Biochemist: The target is a restriction endonuclease from Cyanophyceae, possibly just one domain of it, and the binder is a nanobody.

Target sequence: MSYRHNLTQLLEEINLQKPSIKIPTFVTHDLVDTYQICRLIDDFIFEYFQENRKTDTDIADNRDQKIDDALDEFQSKVVEKILKEKQDFKNISLKKKKGFKNIFEFAQCENLYLSNKYVNLISESLGHTLEEIASISSQVFVPEKILNFKIKGVDLVVFNQGIIKYTQLKTKKDTLTGSQSDRSINELKIHPNSVFAAALDMGNSWTISKTKAKENNIELLAGQAFWSMLDLDYETILNKLKMTVRKIEKKLYQV

Starting nanobody: QLQLVETGGGLVKPGGSLRLSCVVSGFPFNALNLAWVRQAPGKELEWVSSIYGFDGVAYYEDSVKGRFTISTDNAKNTLYLQMSSLKPEDTAVYYCAGARGGDFNRSYSHWGQGTQVTVSS

Modelled complex:
Amino acid sequence: MSYRHNLTQLLEEINLQKPSIKIPTFVTHDLVDTYQICRLIDDFIFEYFQENRKTDTDIADNRDQKIDDALDEFQSKVVEKILKEKQDFKNISLKKKKGFKNIFEFAQCENLYLSNKYVNLISESLGHTLEEIASISSQVFVPEKILNFKIKGVDLVVFNQGIIKYTQLKTKKDTLTGSQSDRSINELKIHPNSVFAAALDMGNSWTISKTKAKENNIELLAGQAFWSMLDLDYETILNKLKMTVRKIEKKLYQV
Amino acid sequence: QLQLVETGGGLVKPGGSLRLSCVVSGFPFNALNLAWVRQAPGKELEWVSSIYGFDGVAYYEDSVKGRFTISTDNAKNTLYLQMSSLKPEDTAVYYCAGARGGDFNRSYSHWGQGTQVTVSS
């Protein structure tokens, strides 16, 4: 039975059965809907992996090209946005109005103004690109791509060690503030097996509490530990990313 | 592979008690929705009770509420049904059934062989 036929039935059953699902006390009010939906889709996701893992094991050769394509798109989107920001700054210099966003805009300090924009644009786009690269693995289920809806607190579902693992992915270990860390625990603890992952093994220490993660069966994985779970090579991804970011920098400072 | 093996059926008098057991293997117990489903002679399958191995949330069919208790021992990978105040209409083959994930499709993918419960004077 293909998952396409089961998907239509699944979506209908979600609408019918969600209200009857009892809510454990550890599920906060804003996660009730998510808990209900996920308990209805757990088996569908597992069966998806049974079908696709058998099919995809023989198509490993195009993974490098898919990584390169994702990084090329990352580069193109960042460069496009930066060129737009440069043009917008030129338009600001023609504007003799109050209401400047910051001191760099007011003082017409193009390099300082744009440097702030560059870092923010690269960082945001990088997060999406790392998710896209992770999705190349046959061990990854992307809810938005396959179900056409998002699951709160879950970027990916990973098949590893014979089970599905609901996964939240961040760029590095110390991305979250303290309050965001508690939020991530609450989002992931509603699943029997979860991963909080840092795609890059960077930053000093996990902001998320190691004790709380362990108590709730949430694995903390960074860099090589995360990518090896997906049968992707971290060193290869990191080296390609390094070269891509260097190309972006060259483009930003060309005359 | 996921396997389910029931034990504990038998003959019991009305008002009596019986405990069914189901040993589960081949899949992480905490990720299974587990159920007892029964079939009386000449009748369709009737869902009796279910429990999610992860959080212990249990559900009961109305006619068994207060008389039957579903439970798990995760260390032993075992599902139980404690039946009390048994009535002749509880006579059936009781199946242990499982689905990977939540409790809610009642479309169990894996079934045990069944165990006979007979309530008779």

With each chain numbered sequentially, rather than by an antibody scheme, where is the site?

Structural biologist: The nanobody's CDR2 lies against target loops around K22 to F26 and I190 to P192, and reaches the helical residues Y35 and R39. CDR3 rests on the target's L40 and F46. Every structure and outcome here is a computed prediction, not a laboratory measurement.

Biochemist: Round one is D103S, in CDR3. What happens?

Structural biologist: It is predicted to bind better and becomes the running best. D103 has no stable partner, and serine only grazes the target's R39, so contacts explain little. Removing a negative charge near the target's acidic D42 and D43 may help.

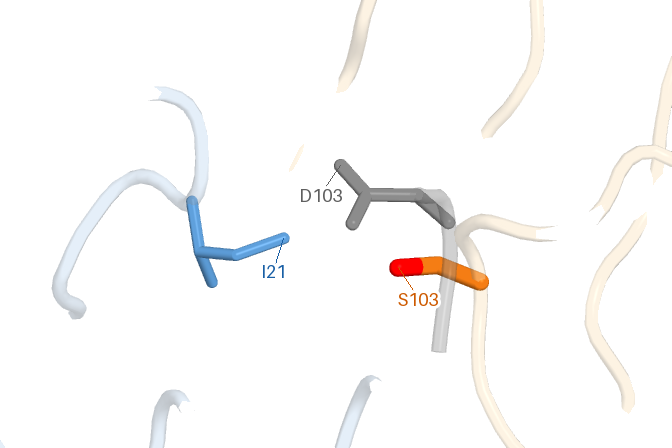
D103S near target I21, with the old side chain gray, the new one orange and target residues blue. Only one of the repeated predictions is pictured each time, with dashes for its possible hydrogen bonds; the text follows the consensus of the predictions, so the two can differ.

Biochemist: On that background, what about G101D in the same loop?

Structural biologist: A large predicted loss, so glycine stays. G101 lightly touches the target's D42, whereas with aspartate the binder cannot be placed reliably. Added bulk and repulsion between like charges are plausible causes.

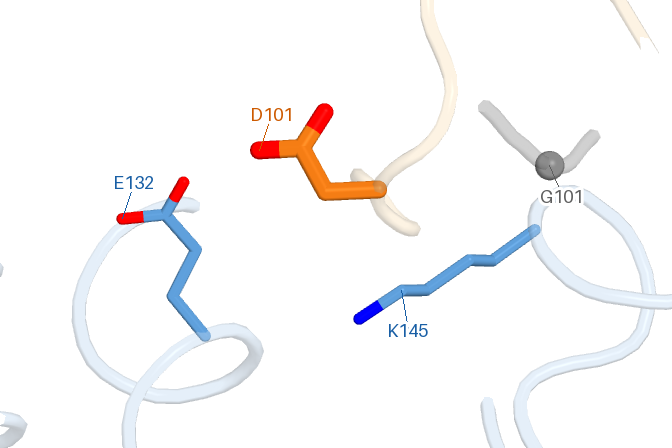
G101D, with the old binder laid onto the new pose and target E132 and K145 drawn.

Biochemist: And Y52N, in CDR2?

Structural biologist: That is expected to be a much weaker binder, and Y52 stays. Tyrosine lies against the target's R39, while the asparagine variant has no dependable pose. A short amide probably cannot replace the broad face that a ring offers arginine.

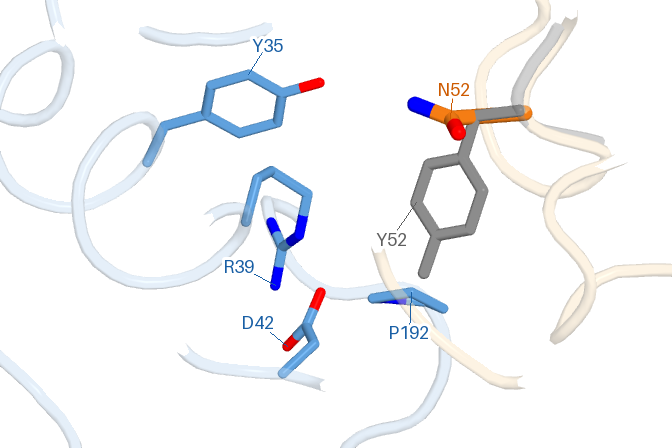
Y52N with target Y35, R39, D42 and P192.

Biochemist: How does N30W, in CDR1, fare?

Structural biologist: It is predicted to bind worse, so N30 is kept. Asparagine skims the target's P192, N193 and N217, and tryptophan presses against P192 and N217. That closer contact does not explain the loss, though a bulky ring may suit this partly polar patch poorly.

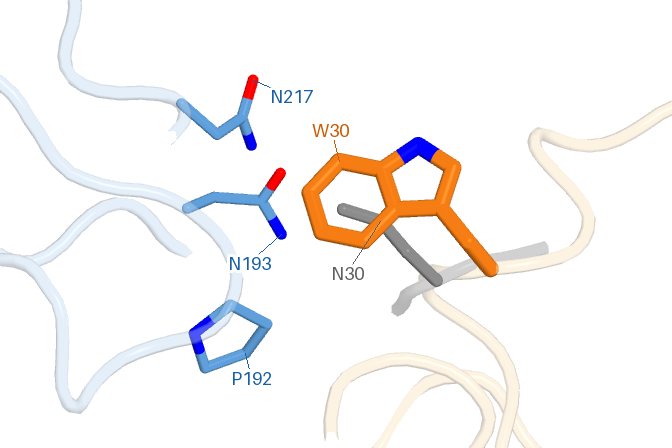
N30W with target P192, N193 and N217.

Biochemist: What does A31Q do next door?

Structural biologist: It brings a large predicted gain and joins the running best. Alanine hardly reaches the target's N193. Glutamine fits against target I163 and P192 and hydrogen-bonds to N193 and the backbone of I164. The binder's F27 also gains packing on target F46, and its N30 a hydrogen bond to target N193. Glutamine seems to have the reach to anchor the loop, with an amide that both donates and accepts hydrogen bonds.

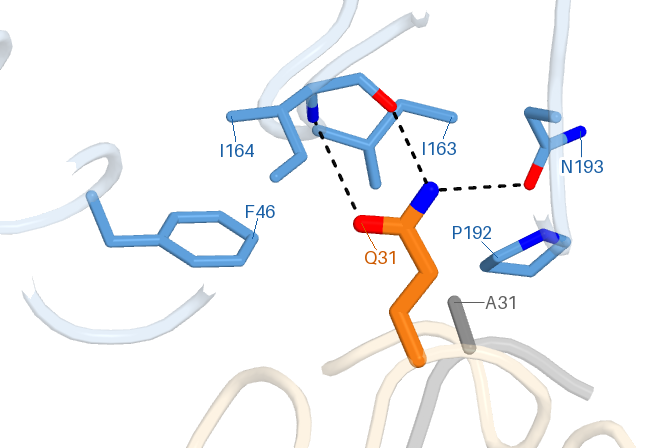
A31Q with target F46, I163, I164, P192 and N193.

Biochemist: Back in CDR3, what about S103T?

Structural biologist: The predicted effect is negative, and serine remains. It brushes the target's R39 and L40, while threonine brushes only R39. Such faint contacts hardly account for the result; perhaps the branched side chain suits the loop's shape less well.

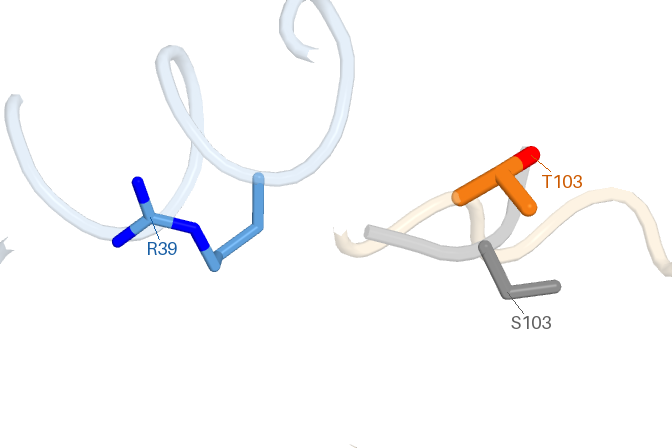
S103T with target R39.

Biochemist: Round seven is Q31R. How does it compare?

Structural biologist: It is predicted to bind far worse, so Q31 stays. Arginine contacts the target's N193 and hydrogen-bonds to it and N217, but gives up glutamine's hold on I163, P192 and the I164 backbone. Nearby, the binder's F27 and P28 lose their packing on target F46 and I163, and its N30 loses the bond to N193. New contacts from binder G102 and N105 to target D43 do not compensate. Arginine is probably too long to let CDR1 sit as before.

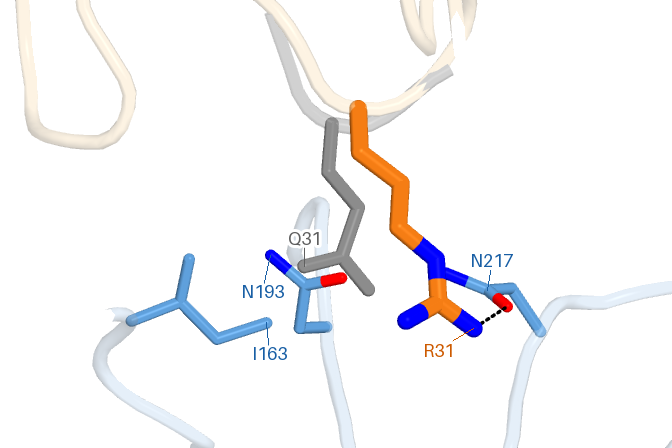
Q31R, with the old binder laid onto the new pose and target I163, N193 and N217 drawn.

Biochemist: What happens with N33R in CDR1 and N105R in CDR3 together?

Structural biologist: The pair is predicted to be helpful, and both are carried forward. N33 has no lasting contact, whereas R33 forms a salt bridge with the target's D43. N105 only skims target E13 and Q17, whereas R105 forms salt bridges with E13 and D43. Positive charge appears to suit this acidic patch, but this round cannot divide the credit.

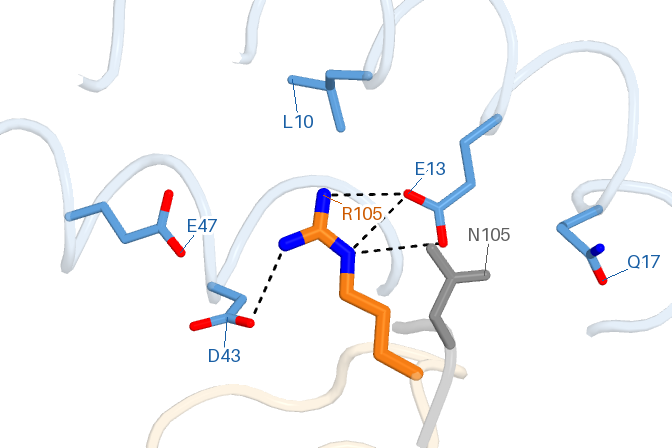
N105R with target L10, E13, Q17, D43 and E47.

Biochemist: And F54L, in CDR2?

Structural biologist: This is expected to be a far weaker binder, so F54 is retained. Its ring nestles among the target's F26, I190, H191 and P192, and with leucine the binding arrangement becomes uncertain. Leucine is also hydrophobic, but may lack the size and flat shape to span those two loops.

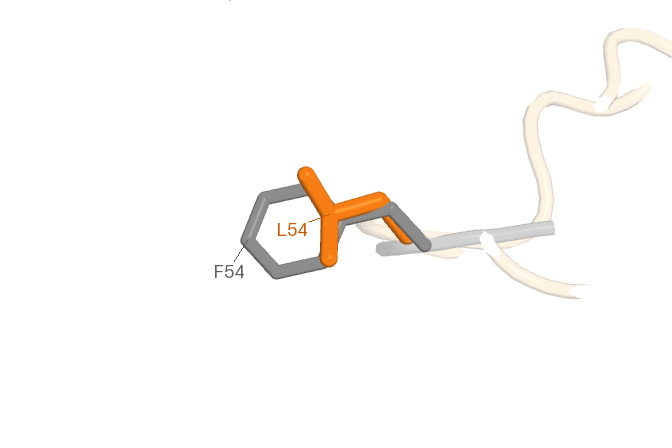
F54L, with the old binder laid onto the new pose.

Biochemist: What about Y52M combined with R100L in CDR3?

Structural biologist: The predicted effect is strongly negative, and neither is kept. Methionine loses tyrosine's contact with the target's R39. R100 rests on target F46, while leucine only grazes D43, F46 and G162. The binder's Q31 and F104 gain packing on target N193 and L40, but its F27 and N30 lose packing on F46 and P192, and its R105 loses the bridge to E13. Either substitution, or both, could be responsible.

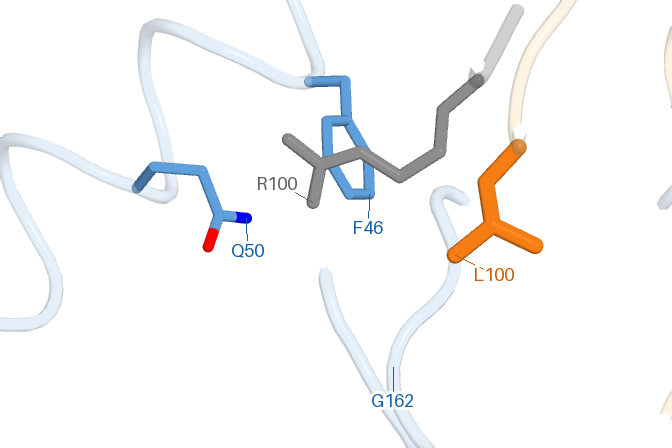
R100L with target F46, Q50 and G162.

Biochemist: How do F27Y in CDR1 and G102P in CDR3 do together?

Structural biologist: They are predicted to be very harmful, leaving the running best unchanged. F27 sits against the target's F46 and I163, while tyrosine just brushes I163. G102 makes a backbone hydrogen bond to target D42; proline, which has no backbone NH, instead leans on D42 and I164. The binder's Y52, S103 and F104 gain contacts, but its P28 loses target I163 and its N30 loses P192. Both substitutions plausibly disturb the fit, and their effects cannot be separated.

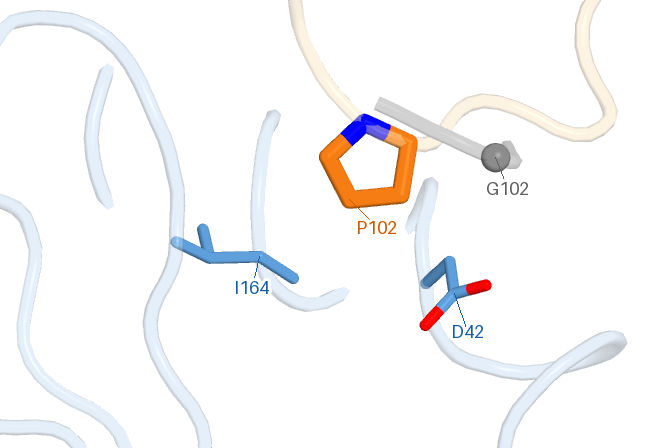
G102P, with the old binder laid onto the new pose and target D42 and I164 drawn.

Biochemist: What does R105N do, with R33 still in place?

Structural biologist: It gives a predicted loss, so R105 stays. Salt bridges to the target's E13 and D43 give way to a hydrogen bond with D43. This suggests that R105 contributes in its own right, although it leaves the share of R33 unsettled.

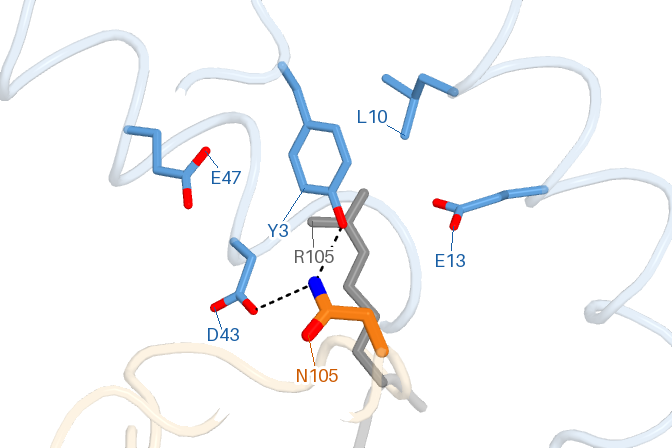
R105N with target Y3, L10, E13, D43 and E47.

Biochemist: And Y52W?

Structural biologist: It is predicted to bind much worse, and tyrosine remains. Both rings lie on the target's R39, but with tryptophan the binder's F27 leaves target F46 and I163, and its N30 loses the hydrogen bond to the P192 backbone. The larger ring may shift how the nanobody sits. Together with Y52N, this suggests that the position needs a close match in size and shape.

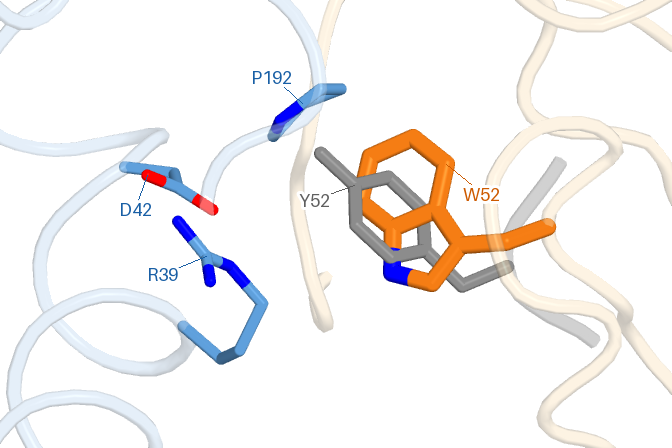
Y52W with target R39, D42 and P192.

Biochemist: How about F54Y?

Structural biologist: A large predicted loss, so phenylalanine stays. Its packing among the target's F26, I190, H191 and P192 gives way to a complex that cannot be modelled with confidence. The added hydroxyl may find neither room nor a partner. A snug, largely nonpolar site would account for both this result and F54L.

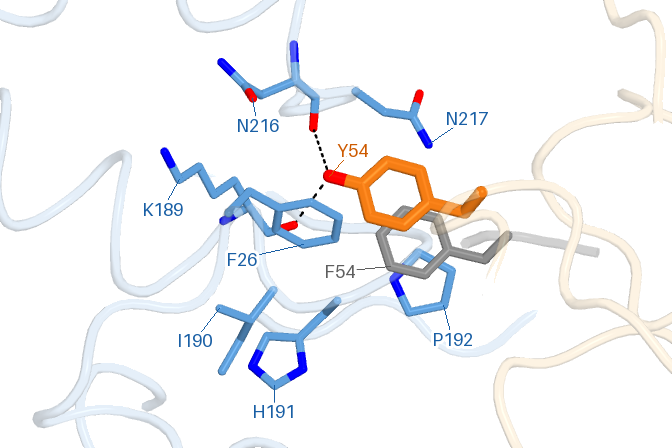
F54Y with target F26, K189, I190, H191, P192, N216 and N217.

Biochemist: Which design comes out best overall?

Structural biologist: The one carrying A31Q, N33R, D103S and N105R. It is expected to be a much stronger binder than the start, and its interface is predicted with confidence.

Its sequence: QLQLVETGGGLVKPGGSLRLSCVVSGFPFNQLRLAWVRQAPGKELEWVSSIYGFDGVAYYEDSVKGRFTISTDNAKNTLYLQMSSLKPEDTAVYYCAGARGGSFRRSYSHWGQGTQVTVSS

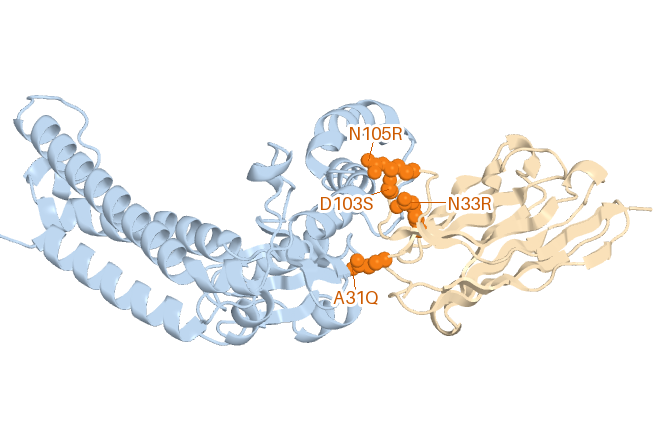
The whole final complex, with the target pale blue, the binder pale orange and side chains that differ from the start as orange spheres.

Biochemist: So what does this target want from a binder?

Structural biologist: In CDR2, the predictions favor phenylalanine at 54, between the target's F26 and its I190 to P192 loop, and tyrosine at 52 against target R39. The binder's D55 and V57 to Y59 extend that surface toward target K22, P24 and Y35, though no round varies them.

In CDR1, they favor glutamine at 31, bonding to the target's I164 backbone and N193, supported by the binder's F27 and N30. The target's acidic E13 and D43 appear to suit arginine at 105, with binder R33 also pairing with D43. Elsewhere in CDR3, the favored design keeps R100 on target F46, glycines at 101 and 102 beside target D42, and a small, neutral serine at 103.

The predictions argue against aspartate at 101 or 103, threonine at 103, oversized residues at 30 or 31, and even conservative replacements at 52 or 54. They tend to favor added contacts only where the rest of the interface stays seated.